# Mutating a nanobody against a Deinococcus glyoxalase-family protein

A tryptophan sits on one strand of the target, with an acidic residue two places away on either side, so a broad aromatic face lies close to charged hydrogen-bond partners. The target is a Deinococcus protein of the glyoxalase/bleomycin resistance protein/dioxygenase superfamily, and the binder is a 123-residue nanobody.

Target sequence: MNPPSELRLVLAASDFDAAVRLFRDGLGLHVVEGWNDPNGRGLVLDVGRATLELLDTPQARRIDAVESPGIASGPVRVALNVDDVEGVAARLAAHGATPLAPPVDTPWGHHNQRLVTPDDLHVTLFHPEVVLP

Starting nanobody: QLQLVESGGGLVQPGGSLRLSCEASGFILRFFDMGWYRQAPGKQRELVAFITTGGSTKYADSVKGRFTISRDNAKNTVYLQMNSLRPEDTAIYYCAKRPLSPSPTTPDELYYWGKGTPVTVSS

The two are predicted to dock like this:
Amino acid sequence: MNPPSELRLVLAASDFDAAVRLFRDGLGLHVVEGWNDPNGRGLVLDVGRATLELLDTPQARRIDAVESPGIASGPVRVALNVDDVEGVAARLAAHGATPLAPPVDTPWGHHNQRLVTPDDLHVTLFHPEVVLP
Amino acid sequence: QLQLVESGGGLVQPGGSLRLSCEASGFILRFFDMGWYRQAPGKQRELVAFITTGGSTKYADSVKGRFTISRDNAKNTVYLQMNSLRPEDTAIYYCAKRPLSPSPTTPDELYYWGKGTPVTVSS
Repeated sequence: MNPPSELRLVLAASDFDAAVRLFRDGLGLHVVEGWNDPNGRGLVLDVGRATLELLDTPQARRIDAVESPGIASGPVRVALNVDDVEGVAARLAAHGATPLAPPVDTPWGHHNQRLVTPDDLHVTLFHPEVVLP
Repeated sequence: QLQLVESGGGLVQPGGSLRLSCEASGFILRFFDMGWYRQAPGKQRELVAFITTGGSTKYADSVKGRFTISRDNAKNTVYLQMNSLRPEDTAIYYCAKRPLSPSPTTPDELYYWGKGTPVTVSS
């Protein structure tokens, strides 16, 4: 089993523009990618050994609705890019995490599963999938 | 600003080899999943090979064992090594970048496409 290939810290910001000023501008971070689509805004920042993803509230709640219907994350979530979502989820569950929903193939082309830790931290396991035309 | 530039295509005889390159600019390759797709005249675009940020690869059944996708993040470049080429491999080959946006999309919205490089396999 390989370790996760990416740690992404996800922040649901109540004031998205303020969060961008704080992290992107305050730390001088390089933008990996940003978007402003009908479901909301997001920004992924390169923080060296990890990425920081800022989401506005509409986008954060939309992602919750896909990954954990009826259950919203707190302001901070951890996302881990793994090769085997089901296998890692089973191992995490054996070590005290609770799956919040079955694995889902997301509209953005990932295979995801949301869990919660004993400390009430939401974890998303994700694996990019091929999306056929 | 954001660009994918494919190269390395051309005319080759059956059984020959080609190496395609996709040079990325305007974004840092290591953060993105990348793919090679192809489209033959009159056919729909189809997957050839896909490589994740973690290095996991997937291939169309028709090319397994003959084609190899790789990435060189330091050079911001993705490669497709094509061996044992067949006339059926004749197509325009496109490099594709998967955006990070979680918006609902059609396949055309899930990828940013290069302009393509033509490959012709014939005697």

Residues are numbered sequentially along each chain, without an antibody numbering scheme. The nanobody's CDR3 loop covers that tryptophan, target Trp35, and its neighbours Glu33 and Asp37. CDR1 meets target Val32 and Asp46, while CDR2 and the framework contact the target's tail, from Pro128 to Pro133.

All structures and outcomes here are computed predictions, and experiments might show something different. Each trial mutates the current lead, meaning the best design so far, and is compared with it.

## Trial 1: F50Y and G54V

Together, F50Y and G54V in CDR2 give a design that is far inferior by the score. In the starting nanobody, Phe50 rests against target Glu129 and Val130, and Gly54 grazes target Ser5. The variant cannot be placed on the target with confidence. An added hydroxyl or a branched side chain could crowd the interface, but their effects cannot be separated.

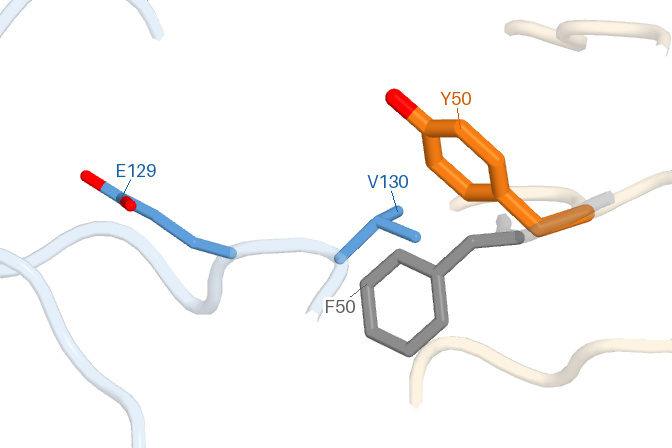
F50Y beside target Glu129 and Val130, with the old side chain in gray, the new one in orange and target residues in blue. Dashes in these pictures mark polar contacts in a single prediction; the text follows the consensus of the predictions, so the two can differ.

## Trial 2: S101W

S101W, in CDR3, is far inferior to the start by the score. The nanobody's small Ser101 lies against target Trp35 and hydrogen-bonds to target Asp37. With tryptophan there, no reliable binding arrangement emerges, which suggests that this version of the loop struggles to accommodate the ring.

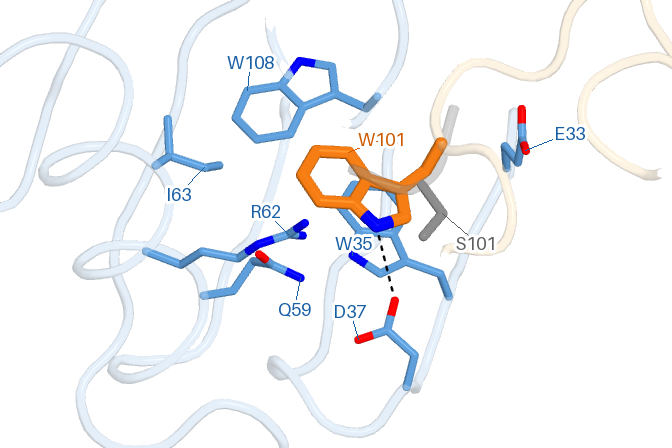
S101W among target Glu33, Trp35, Asp37, Gln59, Arg62, Ile63 and Trp108.

## Trial 3: S103N

By the score, the CDR3 mutation S103N is far superior to the start. Binder Ser103 simply rests against target Asp37. Asparagine keeps that contact and forms hydrogen bonds to target Asp37, Gln59 and Arg62, the latter two on a helix. Its amide reaches farther than a hydroxyl and offers separate donor and acceptor groups, which probably suits this cluster of acidic, neutral and basic partners.

Nearby, binder Pro104 gains contact with target Trp108, and contacts along the target's tail shift. The S103N design becomes the current lead.

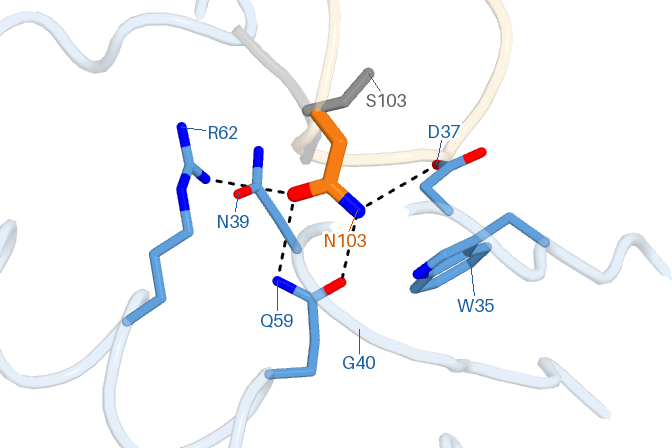
S103N with target Asp37, Asn39, Gln59 and Arg62.

## Trial 4: T53S and L100Y

Combining T53S in CDR2 with L100Y in CDR3 leaves the design far inferior by the score. In the current lead, Thr53 hydrogen-bonds to target Asn81. Binder Leu100 fits against target Glu33 and Val44, and its backbone bonds to that glutamate. The variant has no trustworthy placement. Since serine retains a hydroxyl, the bulkier tyrosine is a plausible cause, though neither mutation is tested alone.

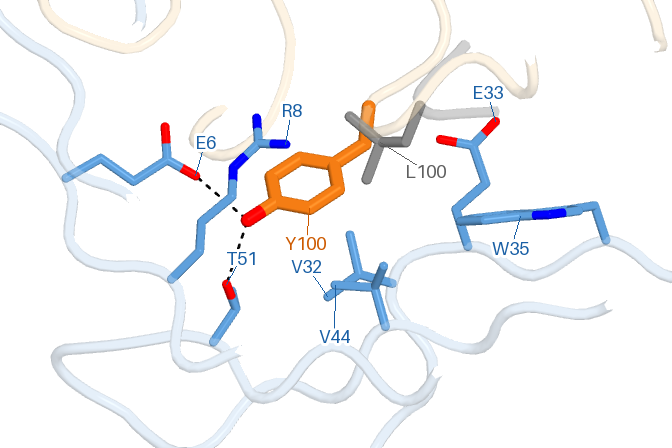
L100Y near target Arg8, Val32, Glu33 and Val44.

## Trial 5: R30W and D33L

The CDR1 pair R30W and D33L proves far inferior by the score. Binder Arg30 forms a salt bridge with target Asp46, and binder Asp33 lies against target Pro128. Both charges give way to hydrophobic groups, and the complex is no longer modelled with confidence. Tryptophan cannot replace the salt bridge, which may account for part of the loss.

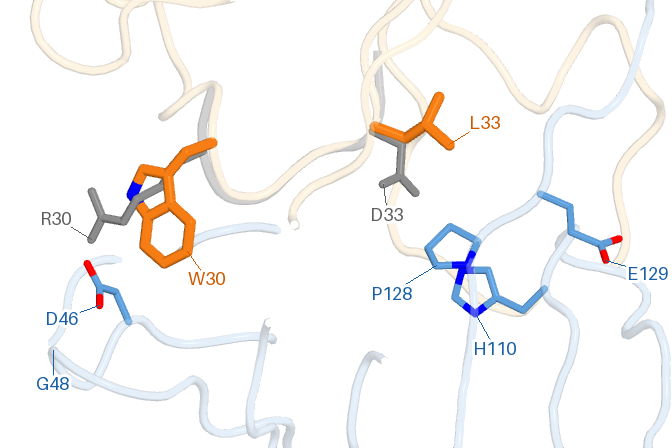
R30W and D33L with target Asp46, His110, Pro128 and Glu129.

## Trial 6: S101W with Asn103 present

Added to the S103N design, S101W is far inferior by the score. Binder position 101 keeps its contact with target Trp35 but loses the hydrogen bond to Asp37, and the ring extends to target Gln59, Arg62, Ile63 and Trp108. Binder Pro102 meanwhile loses target Trp35 and Gln59. The tryptophan appears to compete with its own neighbour for the same surface.

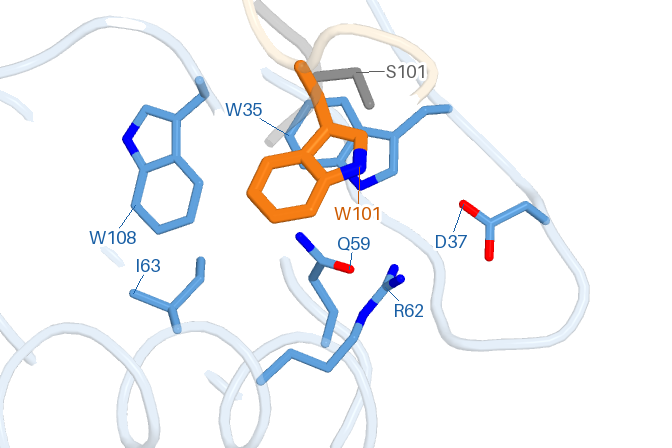
S101W alongside target Trp35, Asp37, Gln59, Arg62, Ile63 and Trp108.

## Trial 7: L100R and N103D

With L100R and N103D in CDR3, the score rates the design far inferior. No dependable complex is predicted, so any explanation rests on the old contacts. Arginine brings a charge to where binder Leu100 meets hydrophobic target Val44. Aspartate lacks the donor group of binder Asn103 and would put a negative charge beside target Asp37. Either could be costly.

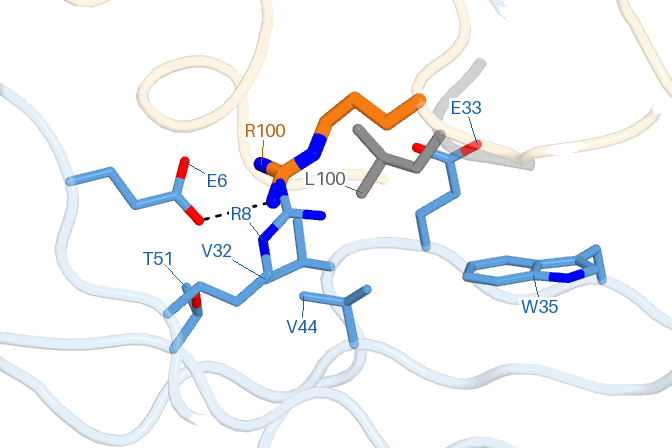
L100R near target Glu6, Arg8, Glu33 and Val44.

## Trial 8: D108E

D108E, which lengthens an acidic CDR3 side chain, is superior by the score. Neither residue touches the target steadily in this comparison. Elsewhere, binder Tyr37 gains a hydrogen bond to the backbone of target Val131, binder Tyr111 moves from target Leu132 to Val131, and binder Leu47 loses a backbone bond to target Pro133.

The effect may be indirect, as these exchanges do not clearly explain it. The current lead now carries S103N and D108E.

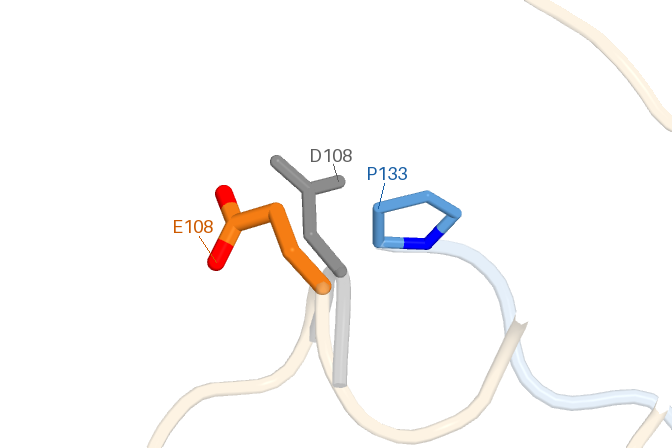
D108E with target Pro133.

## Trial 9: S101W with Asn103 and Glu108 present

On this background, the score places S101W as far inferior. As in trial 6, the ring spreads over target Trp35, Gln59, Arg62, Ile63 and Trp108, and the serine's bond to target Asp37 disappears. Binder Pro102 loses target Trp35, and binder Phe50 loses target Glu129. The added surface apparently does not repay what it disturbs.

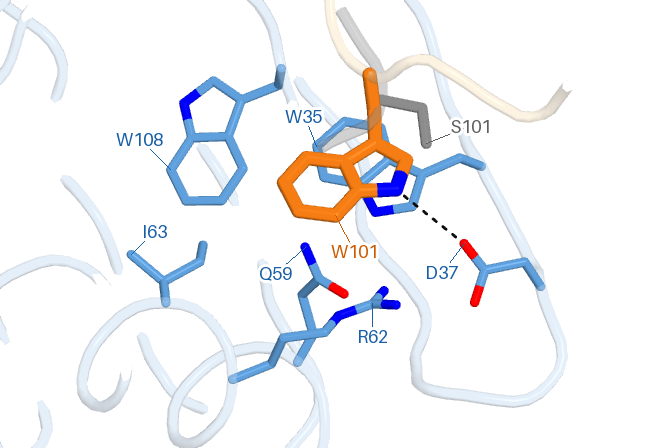
S101W shown with target Trp35, Asp37, Gln59, Arg62, Ile63 and Trp108.

## Trial 10: R98L

The single CDR3 mutation R98L makes the design far inferior by the score. Binder Arg98 hydrogen-bonds to the backbone of target Trp108, Gly109 and Glu129, linking a loop to the tail. A leucine side chain can make none of these bonds, and the variant finds no convincing position on the target. Arginine's reach and donor groups probably make it an anchor.

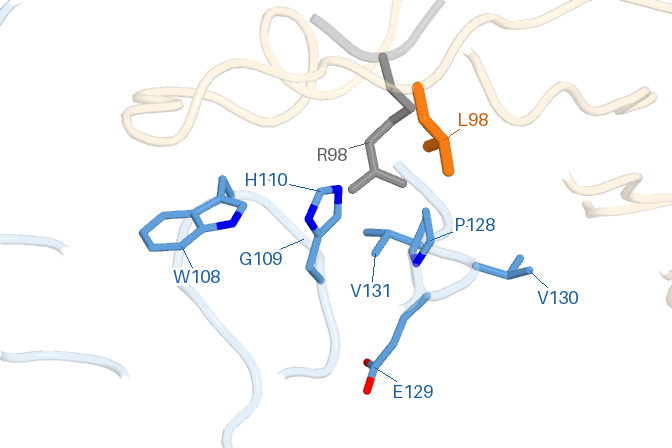
R98L among target Trp108, Gly109, His110, Pro128 and Glu129.

## Trial 11: P99S and S101W

Made together in CDR3, P99S and S101W are superior by the score. Binder Pro99 only brushes target Glu33, whereas Ser99 hydrogen-bonds to it. Binder Trp101 now lies against target Trp35 and Asp37 and preserves the hydrogen bond to Asp37, without reaching for the helix. Some contacts are lost, including binder Pro102 with target Gln59, and binder Tyr37 and Leu110 with target Val131.

Replacing the rigid proline may let the loop seat the ring differently. P99S is not tested alone, however, so the gain belongs to the pair. Both mutations join the current lead.

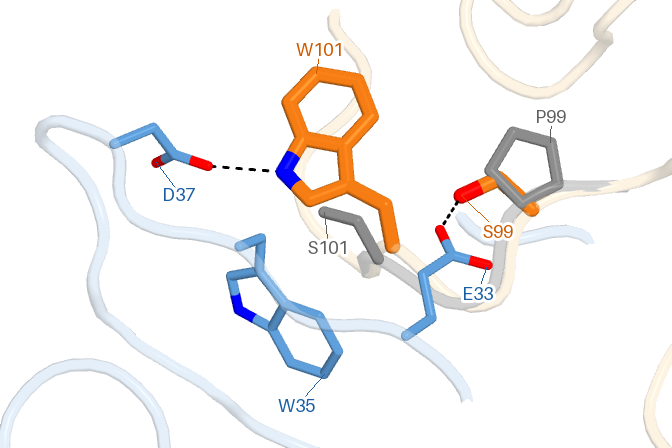
P99S and S101W beside target Glu33, Trp35 and Asp37.

## Trial 12: D33P and W101N

A variant with D33P in CDR1 and W101N in CDR3 is far inferior by the score. Binder Pro33 still touches target Pro128, although binder Thr52 no longer does. Binder Asn101 retains the contact with target Trp35 and the bond to Asp37, and adds a backbone bond to target Glu33. Yet both it and binder Asn103 lack the earlier close packing against Asp37. The missing ring, a proline constraint on CDR1, or both could be responsible.

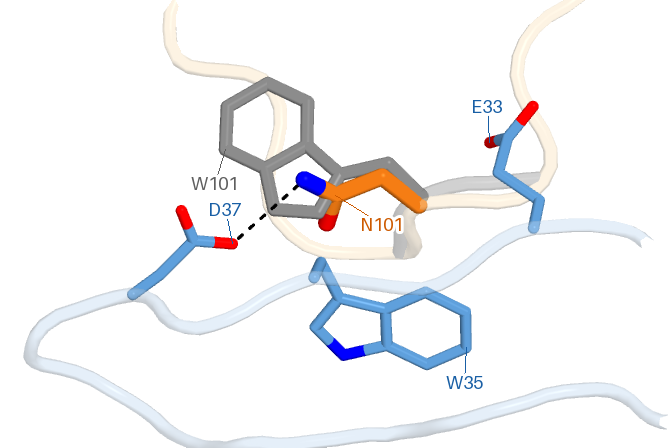
W101N beside target Glu33, Trp35 and Asp37.

## Trial 13: F31L and S99T

By the score, F31L in CDR1 with S99T in CDR3 is far inferior. Binder Leu31 keeps target Val32 and Asp46 but loses the phenylalanine's contact with target Thr51. Binder Thr99 has a hydroxyl, yet only skims target Glu33, perhaps because its methyl group changes how the side chain sits. Each position gives something up, so neither can take all the blame.

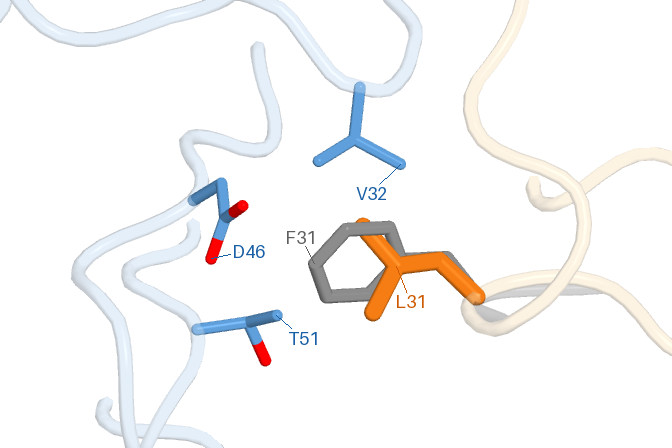
F31L with target Val32, Asp46 and Thr51.

## Trial 14: R98Q and W101N

R98Q and W101N, both in CDR3, come out far inferior by the score. Binder Gln98 makes only faint contact where arginine bonds to the backbone of target Gly109 and Glu129. Binder Asn101 still touches target Trp35 and bonds to Asp37, but loses the ring's packing on that aspartate. The result fits a need for arginine at position 98, as trial 10 suggests, though W101N may contribute.

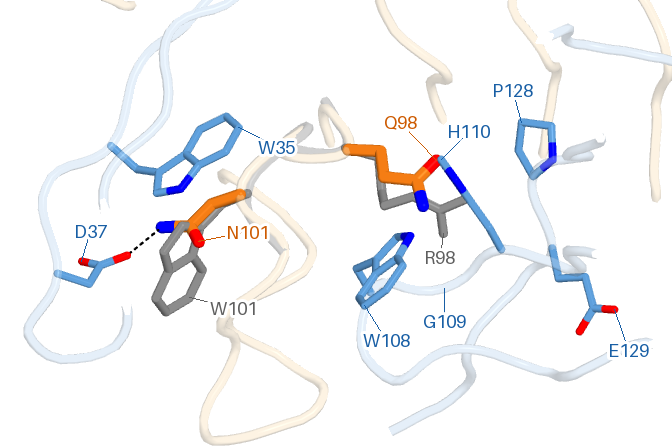
R98Q and W101N with target Trp35, Asp37, Gly109 and Glu129.

## Trial 15: F31W

F31W, in CDR1, is about level with the current lead by the score. Tryptophan keeps the contacts with target Val32, Asp46 and Thr51, reaches target Glu6 and Ala50, and hydrogen-bonds to Asp46. There seems to be room for a larger ring, but the extra contacts bring no clear advantage. The nanobody keeps Phe31.

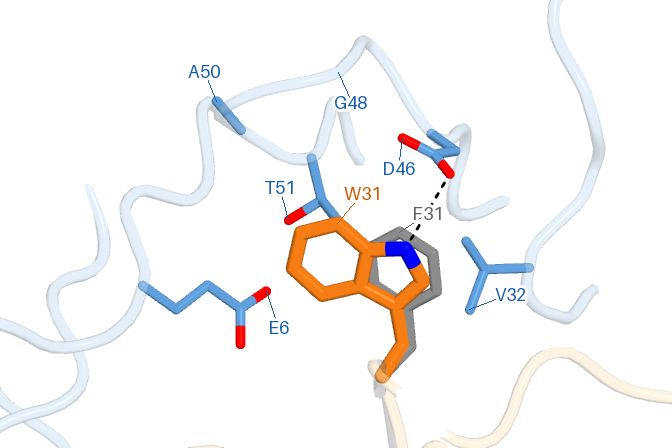
F31W among target Glu6, Val32, Asp46, Ala50 and Thr51.

## Trial 16: S99E and L100F

Pairing S99E with L100F in CDR3 yields a design far inferior by the score. Binder Glu99 replaces a hydrogen bond to target Glu33 with a nearby like charge. Binder Phe100 keeps the leucine's contacts and adds target Arg8 and Val32. Repulsion between the glutamates is the likelier explanation, but a cost from the larger ring cannot be excluded.

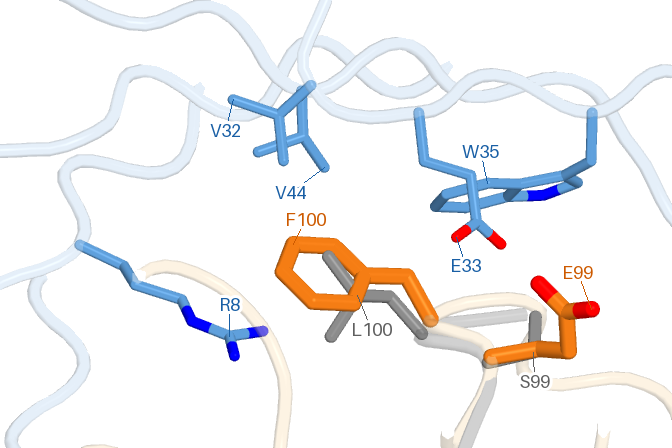
S99E and L100F near target Arg8, Val32, Glu33 and Val44.

## The resulting design

The best design overall comes from trial 11. It carries P99S, S101W, S103N and D108E, all in CDR3, and is far superior to the start by the score. Its interface is predicted with confidence, and in this model binder Glu108 rests against target Leu132.

Final nanobody: QLQLVESGGGLVQPGGSLRLSCEASGFILRFFDMGWYRQAPGKQRELVAFITTGGSTKYADSVKGRFTISRDNAKNTVYLQMNSLRPEDTAIYYCAKRSLWPNPTTPEELYYWGKGTPVTVSS

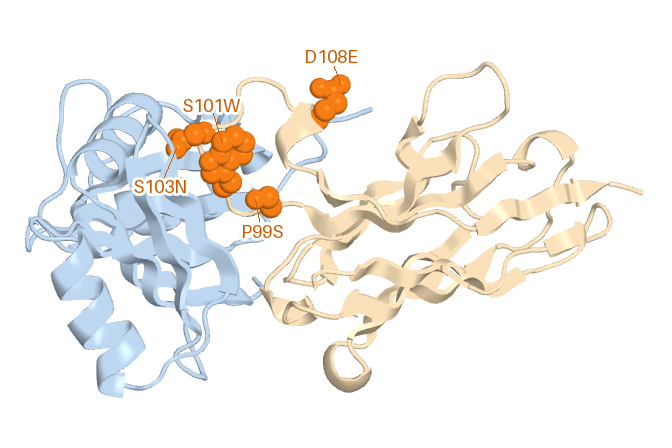
The whole final complex, with the target in pale blue, the binder in pale orange and the side chains that differ from the start as orange spheres.

## What this target wants from a binder

The predictions favor a CDR3 with well-placed hydrogen-bonding groups. The clearest cases are binder Arg98, which reaches the target's backbone at Gly109 and Glu129, and binder Asn103, which engages target Asp37, Gln59 and Arg62. They also favor a small hydroxyl at binder position 99, facing target Glu33, paired with tryptophan at 101 against target Trp35 and Asp37. Glutamate is preferred to aspartate at binder position 108, for unclear reasons.

Around these, the modelled interface uses binder Leu100 against target Val44, binder Arg30 opposite target Asp46, and an aromatic ring at binder position 31, where phenylalanine and tryptophan fare alike. Binder Tyr37, Phe50 and Tyr111 line the target's tail. Evidence at binder positions 30, 50 and 100 comes only from paired mutations, so keeping them is a cautious choice.

The predictions argue against replacing the nanobody's Arg98 or introducing Trp101 while Pro99 remains, and more tentatively against acidic side chains facing target Glu33 or Asp37. They favor added bulk only where it appears to fit the surrounding loop, since extra contacts alone do not ensure better predicted binding.